# Changing a minibinder against an HTH arsR-type domain-containing protein

The target is an HTH arsR-type domain-containing protein from Candidatus Gottesmanbacteria.

Target sequence: MINLRCRKCLITASDSSRLFILEYLKKIDREATVNEVVKKLTLRQPTVTFHINKLASVGLIKKRKTGRQVFLKAHLRSSGCSQCILHN

Starting binder sequence: SLFEELRESGEADEVVENGELPPELAEEYGGVVELDEDMSDEELAEAFAYSFVNSVRYFKENRDKMDSEQRAEYIAALRRQFEITYRFVKANS

Backbone model:
């Protein structure tokens, strides 16, 4: 039986663009702007923002807004997340 | 299953690296299915398979517009997506 929390995250991450964003943010292990993420994809910014919001809604990434900038970072949850395929 | 066969044969790398879908996989999962939390594990495994096949199609259609770094990142994402799909399918076989 799959953990319910992992289930929501896996459903959200079961999209190549969202996995791309998550894997990129995990790889750089620092904050990135939305514009940095957009530059790494072949998608327009509104589409990228949609994916970012989906990832943030389930806690896979964190958004931090300062002034006009939105900063993004991969977010590792303590319970259950270290055993999830998304952390590797 | 087709995913177990791909993993065991080693052909999964060719799918994720080149976007080359075996005809059986492309034909079996030739539509769109939305993922839903209320699906059974079997239904969800099926939905993940559709999602993976569509992601591979997207990659093949768009890889010529990507530089080598972008392609490598998409391949990594596809490989992760294959792993999710494989684990769900294996758990329900």
């Amino acid at each position: 039986m799959i953990n319910l929390r992992c289930r929501k995250c896996l459903i959200t991450a079961s999209d190549s663009s969202r996995l791309f964003i998550l894997e990129y943010l995990k790889k750089i292990d620092r904050e990135a702007t939305v514009n940095e993420v957009v530059k790494k994809l072949t998608l327009r910014q509104p589409t990228v923002t949609f994916h970012i919001n989906k990832l943030a809604s389930v806690g896979l990434i964190k958004k931090r807004k300062t002034g006009r900038q939105v900063f993004l970072k991969a977010h590792l949850r303590s319970s259950g997340c270290s055993q999830c395929i998304l952390h590797n | 299953s087709l995913f177990e066969e791909l993993r065991e044969s080693g052909e999964a790398d060719e799918v994720v690296e080149n976007g080359e879908l075996p005809p059986e996989l492309a034909e079996e999962y030739g539509g769109v299915v939305e993922l839903d939390e209320d699906m059974s594990d079997e239904e969800l495994a099926e939905a993940f398979a559709y999602s993976f096949v569509n992601s591979v199609r997207y990659f093949k259609e768009n890889r010529d517009k990507m530089d080598s770094e972008q392609r490598a990142e998409y391949i990594a994402a596809l490989r992760r997506q294959f792993e999710i799909t494989y684990r769900f399918v294996k758990a329900n076989s």

Every structure here is computed, and every statement about binding is inferred from those structures rather than measured.

## Mutant 1: E69I

With E69I, in the binder's helix 5, predicted binding is essentially unchanged. The glutamate forms a salt bridge with target K40, whereas isoleucine makes no lasting contact, so that bridge seems dispensable here. The starting design remains the baseline.

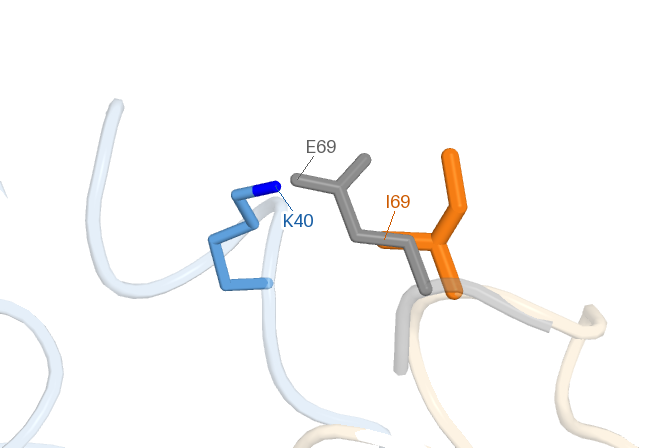
E69I beside target K40, with the old side chain in gray, the new one in orange and target residues in blue. These views use one predicted model apiece and draw its polar contacts as dashes; some don't hold up in repeat predictions, and the text doesn't count them.

## Mutant 2: S55G and E69D

Together, S55G and E69D leave predicted binding about the same. Position 55, in helix 4, only grazes target S16 as either serine or glycine. The shorter D69 gives up the salt bridge to target K40, again at no evident cost. Neither change is kept.

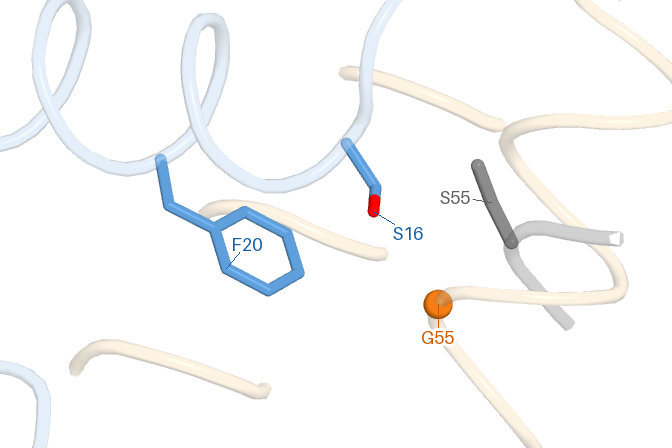
S55G with target S16 and F20.

## Mutant 3: L44M and Y58W

The model finds L44M with Y58W, both in helix 4, about as likely to bind as the baseline. Methionine keeps leucine's contact with target I11 and also reaches R7. Tryptophan loses tyrosine's hydrogen bond to target T42. The effects may be small or may cancel, and the baseline stays.

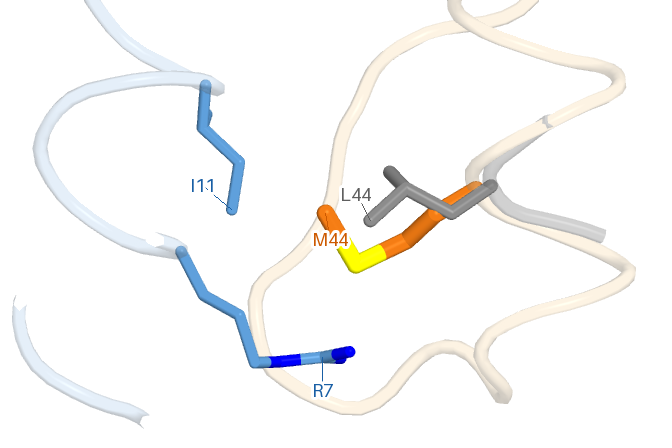
L44M with target R7 and I11.

## Mutant 4: E73N

E73N, in helix 5, is predicted to bind much more tightly. Both side chains rest against target F20, but asparagine trades a salt bridge with target K27 for a hydrogen bond to the backbone of K40. Its amide can donate a hydrogen bond to a backbone carbonyl, which a carboxylate cannot.

Nearby, binder Q70 moves its hydrogen bonding from the backbone of target K40 to that of K39 and L41. This network plausibly explains the gain, and E73N becomes the baseline.

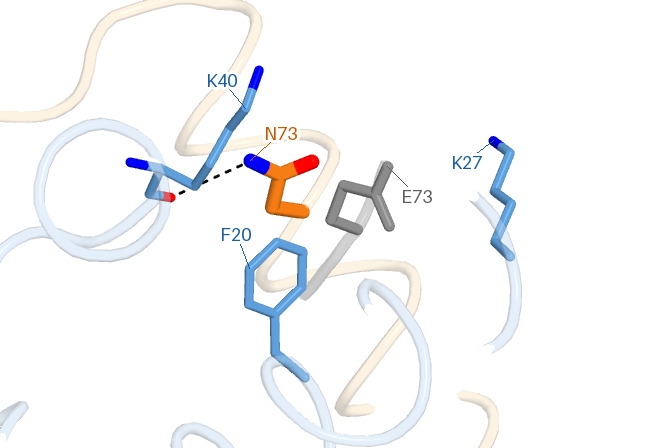
E73N with target F20, K27 and K40.

## Mutant 5: L35E, E37D and F88M

Combining L35E, E37D and F88M greatly reduces predicted binding. In the binder's loop, E35 gains a salt bridge with target R18, but D37 loses glutamate's close contact with target K8 and I11. In helix 5, M88 still meets target I2 but no longer L10. The binder sits differently and loses N73's backbone hydrogen bond, so the blame cannot be assigned to one change.

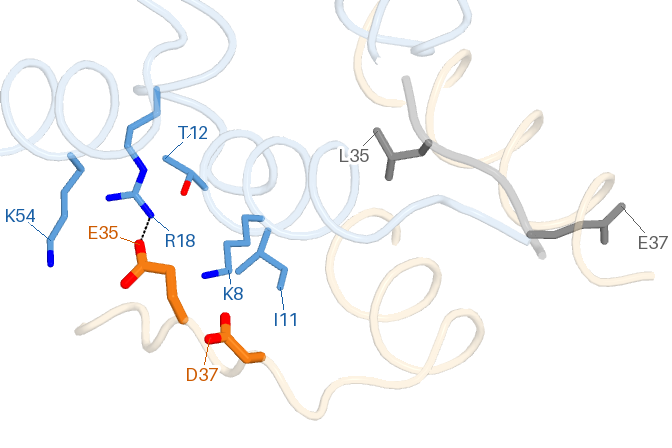
L35E and E37D with target K8, I11, T12, R18 and K54, the old binder overlaid on the new pose.

## Mutant 6: D41N

D41N makes no appreciable difference to predicted binding. This helix 4 position exchanges a salt bridge with target R7 for a hydrogen bond to the same residue, suggesting that a neutral polar partner is enough. The baseline keeps D41.

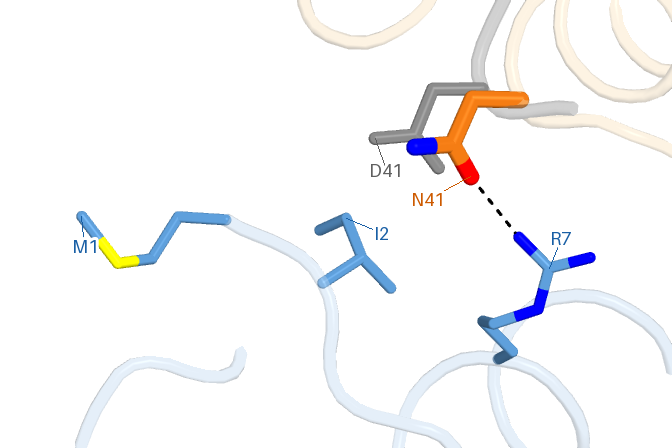
D41N with target M1, I2 and R7.

## Mutant 7: N73A and E83Y

The mutant carrying N73A and E83Y is much less likely to bind, by the model. Alanine loses both the contact with target F20 and the hydrogen bond to the K40 backbone, and binder Y74 loses its hydrogen bonds to target T42. In the same helix, Y83 lies against target I85, which glutamate only brushed. Given mutant 4, losing the asparagine is the likelier cause, though it is not tested alone.

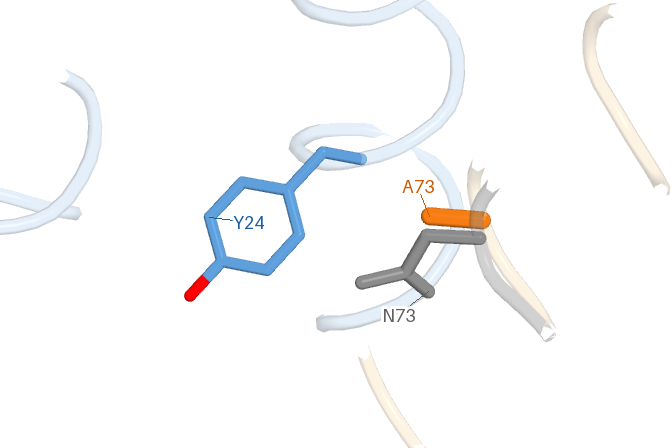
N73A with target Y24, the old binder overlaid on the new pose.

## Mutant 8: F48V, Y58F and Q81R

Predicted binding falls sharply with F48V, Y58F and Q81R. In helix 4, the smaller V48 keeps target L10 but loses S14, while F58 lacks the hydroxyl that bonded to target T42 and meets S16 instead. In helix 5, R81 touches target S14 and L19 without glutamine's hydrogen bond to the S14 backbone. Any of these losses could contribute.

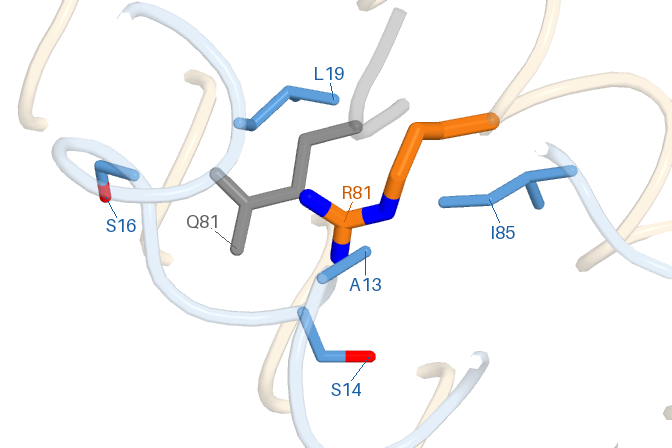
Q81R with target A13, S14, S16, L19 and I85.

## Mutant 9: E37D and I84T

E37D with I84T is predicted to bind more weakly. D37 forms a salt bridge with target K8 but loses I11, and the smaller, more polar T84 in helix 5 still touches target I85. Elsewhere, binder N73 and Y74 lose hydrogen bonds to target K40 and T42, which may outweigh the new charge pair.

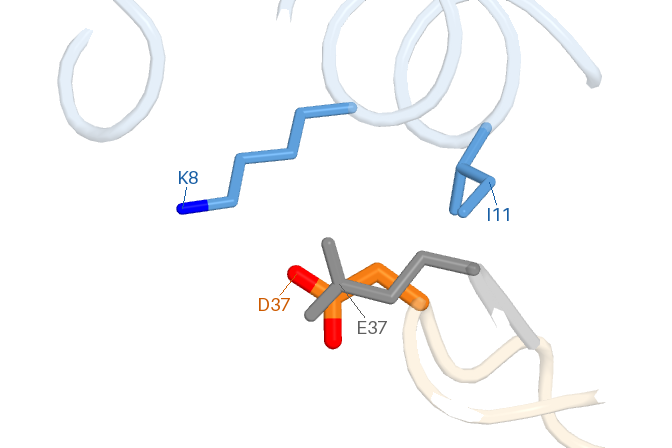
E37D with target K8 and I11.

## Mutant 10: S40N, Q70W and I84W

By the model, S40N, Q70W and I84W together make binding less likely. Loop position 40 stays at the fringe of target R7. W70 lies against target F20 and K40 but forfeits glutamine's hydrogen bonds to the K39 and L41 backbone. W84 adds contact with target L10 and a hydrogen bond to S14. The binder moves and N73 loses its backbone bond too, so the added bulk may disrupt more than it supplies.

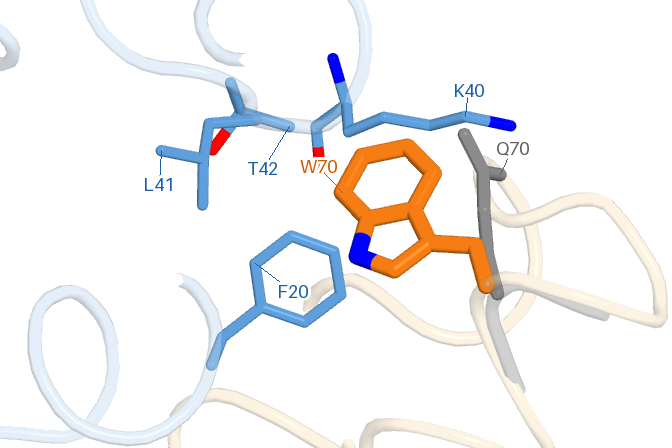
Q70W with target F20, K40, L41 and T42, the old binder overlaid on the new pose.

## Mutant 11: F48L and S55D

Predicted binding is improved by F48L with S55D, both in helix 4. Leucine keeps the hydrophobic contact with target L10 while giving up S14. D55 settles against target S16, which serine only grazed, and hydrogen-bonds to its backbone despite the nearby negative charge of target D15. A carboxylate is a good acceptor for a backbone NH, which may explain the gain, but the changes are not tested separately. Both enter the baseline.

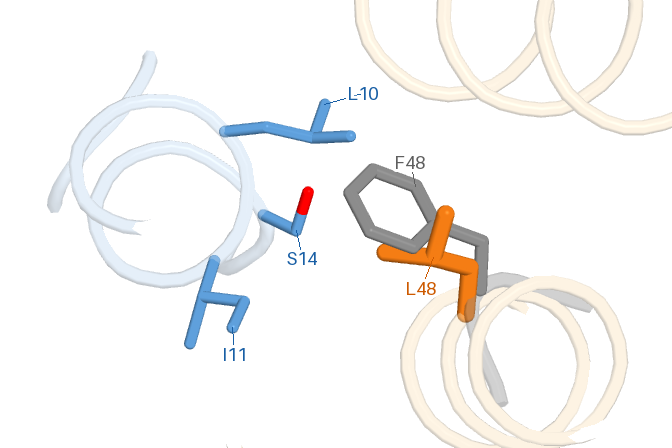
F48L with target L10, I11 and S14.

## Mutant 12: L44E, D55H and E69R

With L44E, D55H and E69R, the binder is predicted to bind far more weakly. It also docks in another way. E44 adds a salt bridge with target R7 but puts a charge beside hydrophobic I11. H55 leaves target S16 for L19 and the backbone of A13. R69 loses target K40, whose positive charge it shares. The new contacts belong to a different arrangement and say little about each change alone.

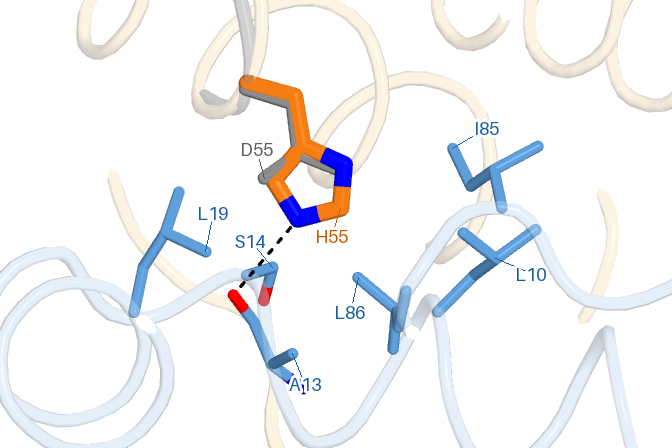
D55H with target L10, A13, S14, L19, I85 and L86, the old binder overlaid on the new pose.

## Mutant 13: E37D and A77L

E37D plus A77L is far less likely to bind, according to the model. In the baseline, E37 meets target R7 and K8, and A77 in helix 5 sits against target S16 and F20. Leucine may be too large for that space, but the mutant cannot be placed reliably on the target, so there are no new contacts to support the idea.

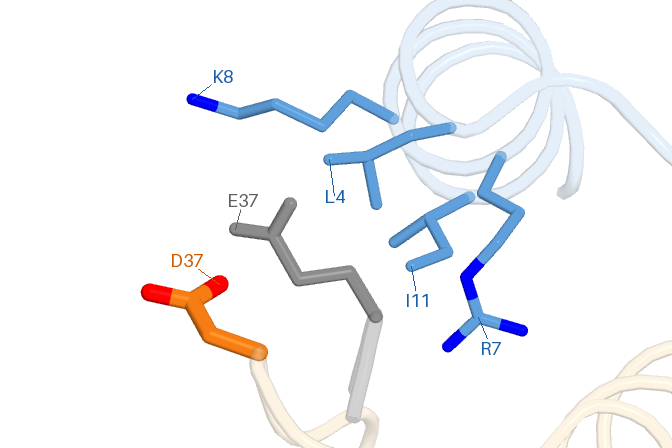
E37D with target L4, R7, K8 and I11.

## Mutant 14: N54D, D55S and N73D

N54D, D55S and N73D bring a large drop in predicted binding. Position 54 has no consistent contact before or after, and S55 loses the hydrogen bond to the target's S16 backbone. D73 behaves like the original glutamate, pairing with target K27 instead of bonding to the K40 backbone. Two backbone hydrogen bonds gained earlier are thus undone, a likely reason for the drop.

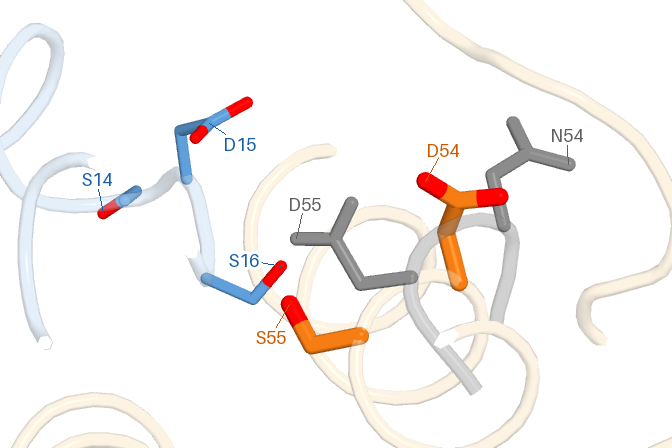
D55S and N54D with target S14, D15 and S16.

## Mutant 15: E69D and I84M

The pair E69D and I84M is predicted to bind much more weakly. D69 loses its salt bridge and close contact with target K40. M84 leaves target L19, keeps I85 and reaches L10, A13 and L86. E69D was tolerated in mutant 2, which points toward the methionine, but the baseline has since changed and the contacts do not settle the matter.

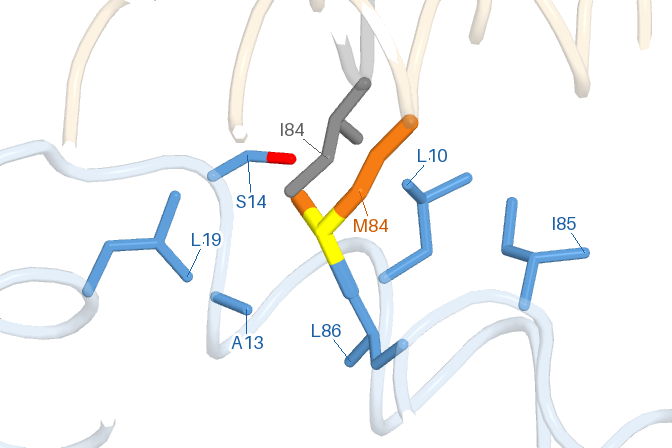
I84M with target L10, A13, S14, L19, I85 and L86.

## Mutant 16: S40D and D55Y

Predicted binding is strongly reduced by S40D with D55Y. Position 40 remains marginal to target R7. Tyrosine removes the charge beside target D15 and hydrogen-bonds to that residue, but loses the bond to the S16 backbone. Binder Y74 also loses its bond to the backbone of target T42. The S16 bond may matter more than relief from charge repulsion.

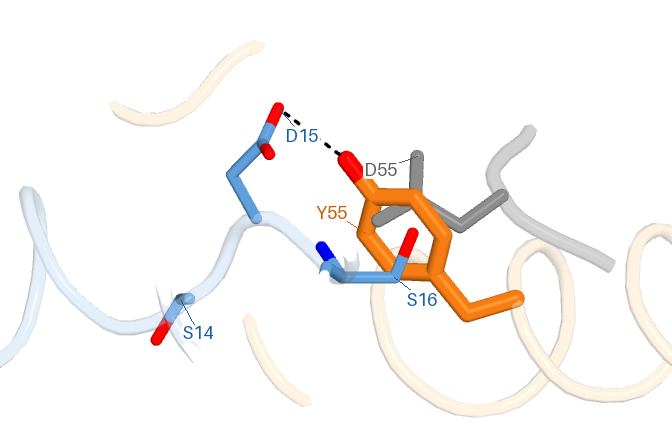
D55Y with target S14, D15 and S16.

## Mutant 17: E46R, D67S and A91M

E46R, D67S and A91M together are predicted to bind more tightly. None of these positions, in helix 4, a loop and helix 5 respectively, holds a contact with the target before or after. Elsewhere, binder E37 gains target I11, Y58 bonds to the backbone of target T42, and L78 meets target S16. The effect seems indirect, perhaps through helix positioning or the less negative charge. All three join the baseline.

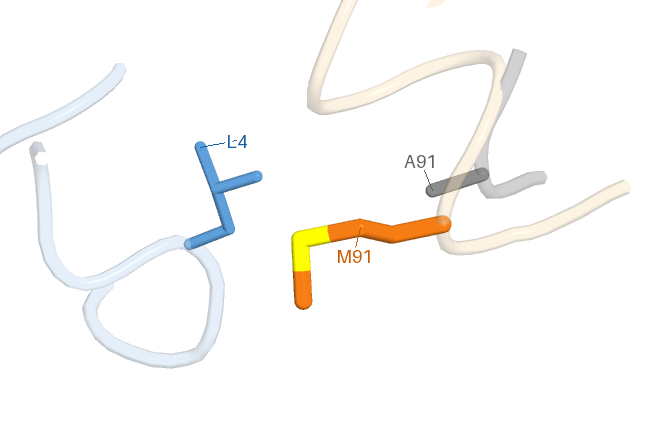
A91M with target L4.

## Mutant 18: L44M

On its own, L44M reduces predicted binding. Methionine touches target R7 and I11 just as leucine does, so local contacts do not explain the result. Farther away, binder Y58 and Q70 lose hydrogen bonds to the backbone of target T42 and K39, and L78 loses target S16. The neutral result of mutant 3 does not carry over to this setting, and L44 stays.

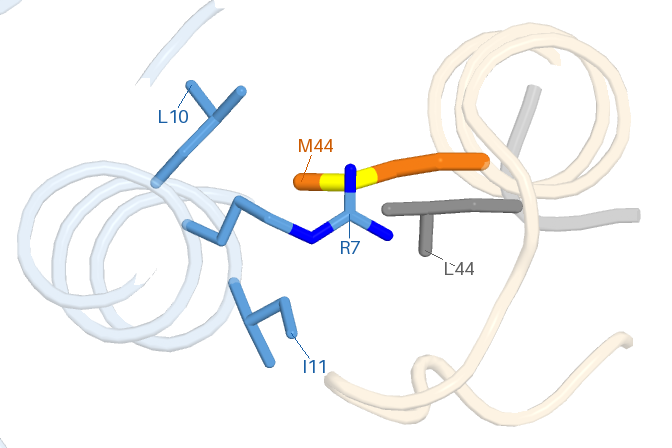
L44M with target R7, L10 and I11.

## The final design

Mutant 17 is the best design overall. It carries E46R, F48L, S55D, D67S, E73N and A91M, and is predicted to bind much more tightly than the starting binder, with a confidently modelled interface.

Final binder sequence: SLFEELRESGEADEVVENGELPPELAEEYGGVVELDEDMSDEELARALAYSFVNDVRYFKENRDKMSSEQRANYIAALRRQFEITYRFVKMNS

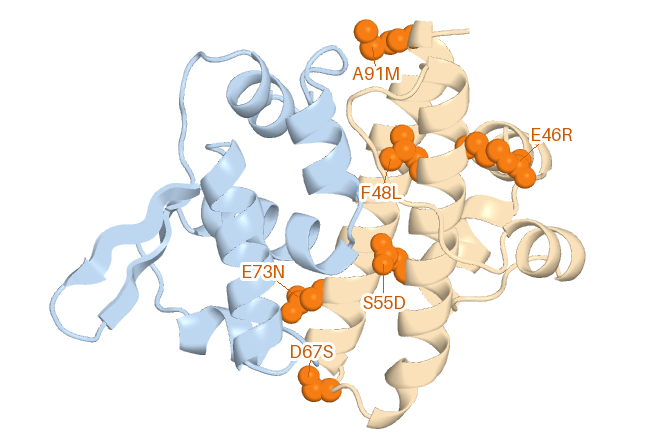
The final complex, with the target in pale blue, the binder in pale orange and the side chains that differ from the start as orange spheres.

## What this target wants from a binder

The predictions favor hydrogen bonds to the target's backbone around K39 to T42. The clearest case is asparagine at binder position 73, which rests on target F20 and bonds to the K40 backbone. Glutamine at 70 and tyrosines at 58 and 74 complete that network. Aspartate at 55, introduced alongside leucine at 48, adds a bond to the backbone of target S16.

The favored designs also cover hydrophobic surface: binder L35 and L44 on target I11, binder F88 on target L10, binder I84 on target L19, and the small binder A77 against target S16 and F20. Binder R80 pairs with target E23. Salt bridges from binder D41 to target R7 and from binder E69 to target K40 appear less essential, since each could be removed singly in an earlier baseline.

The predictions argue against an acid at binder position 73 and methionine at 44. Aspartate at 37, bulky residues at 55, 70 or 77, and replacements of I84 also fare poorly, though only ever in combination with other changes. For this target, the model tends to favor preserving the backbone hydrogen bonds over adding a salt bridge or a larger side chain.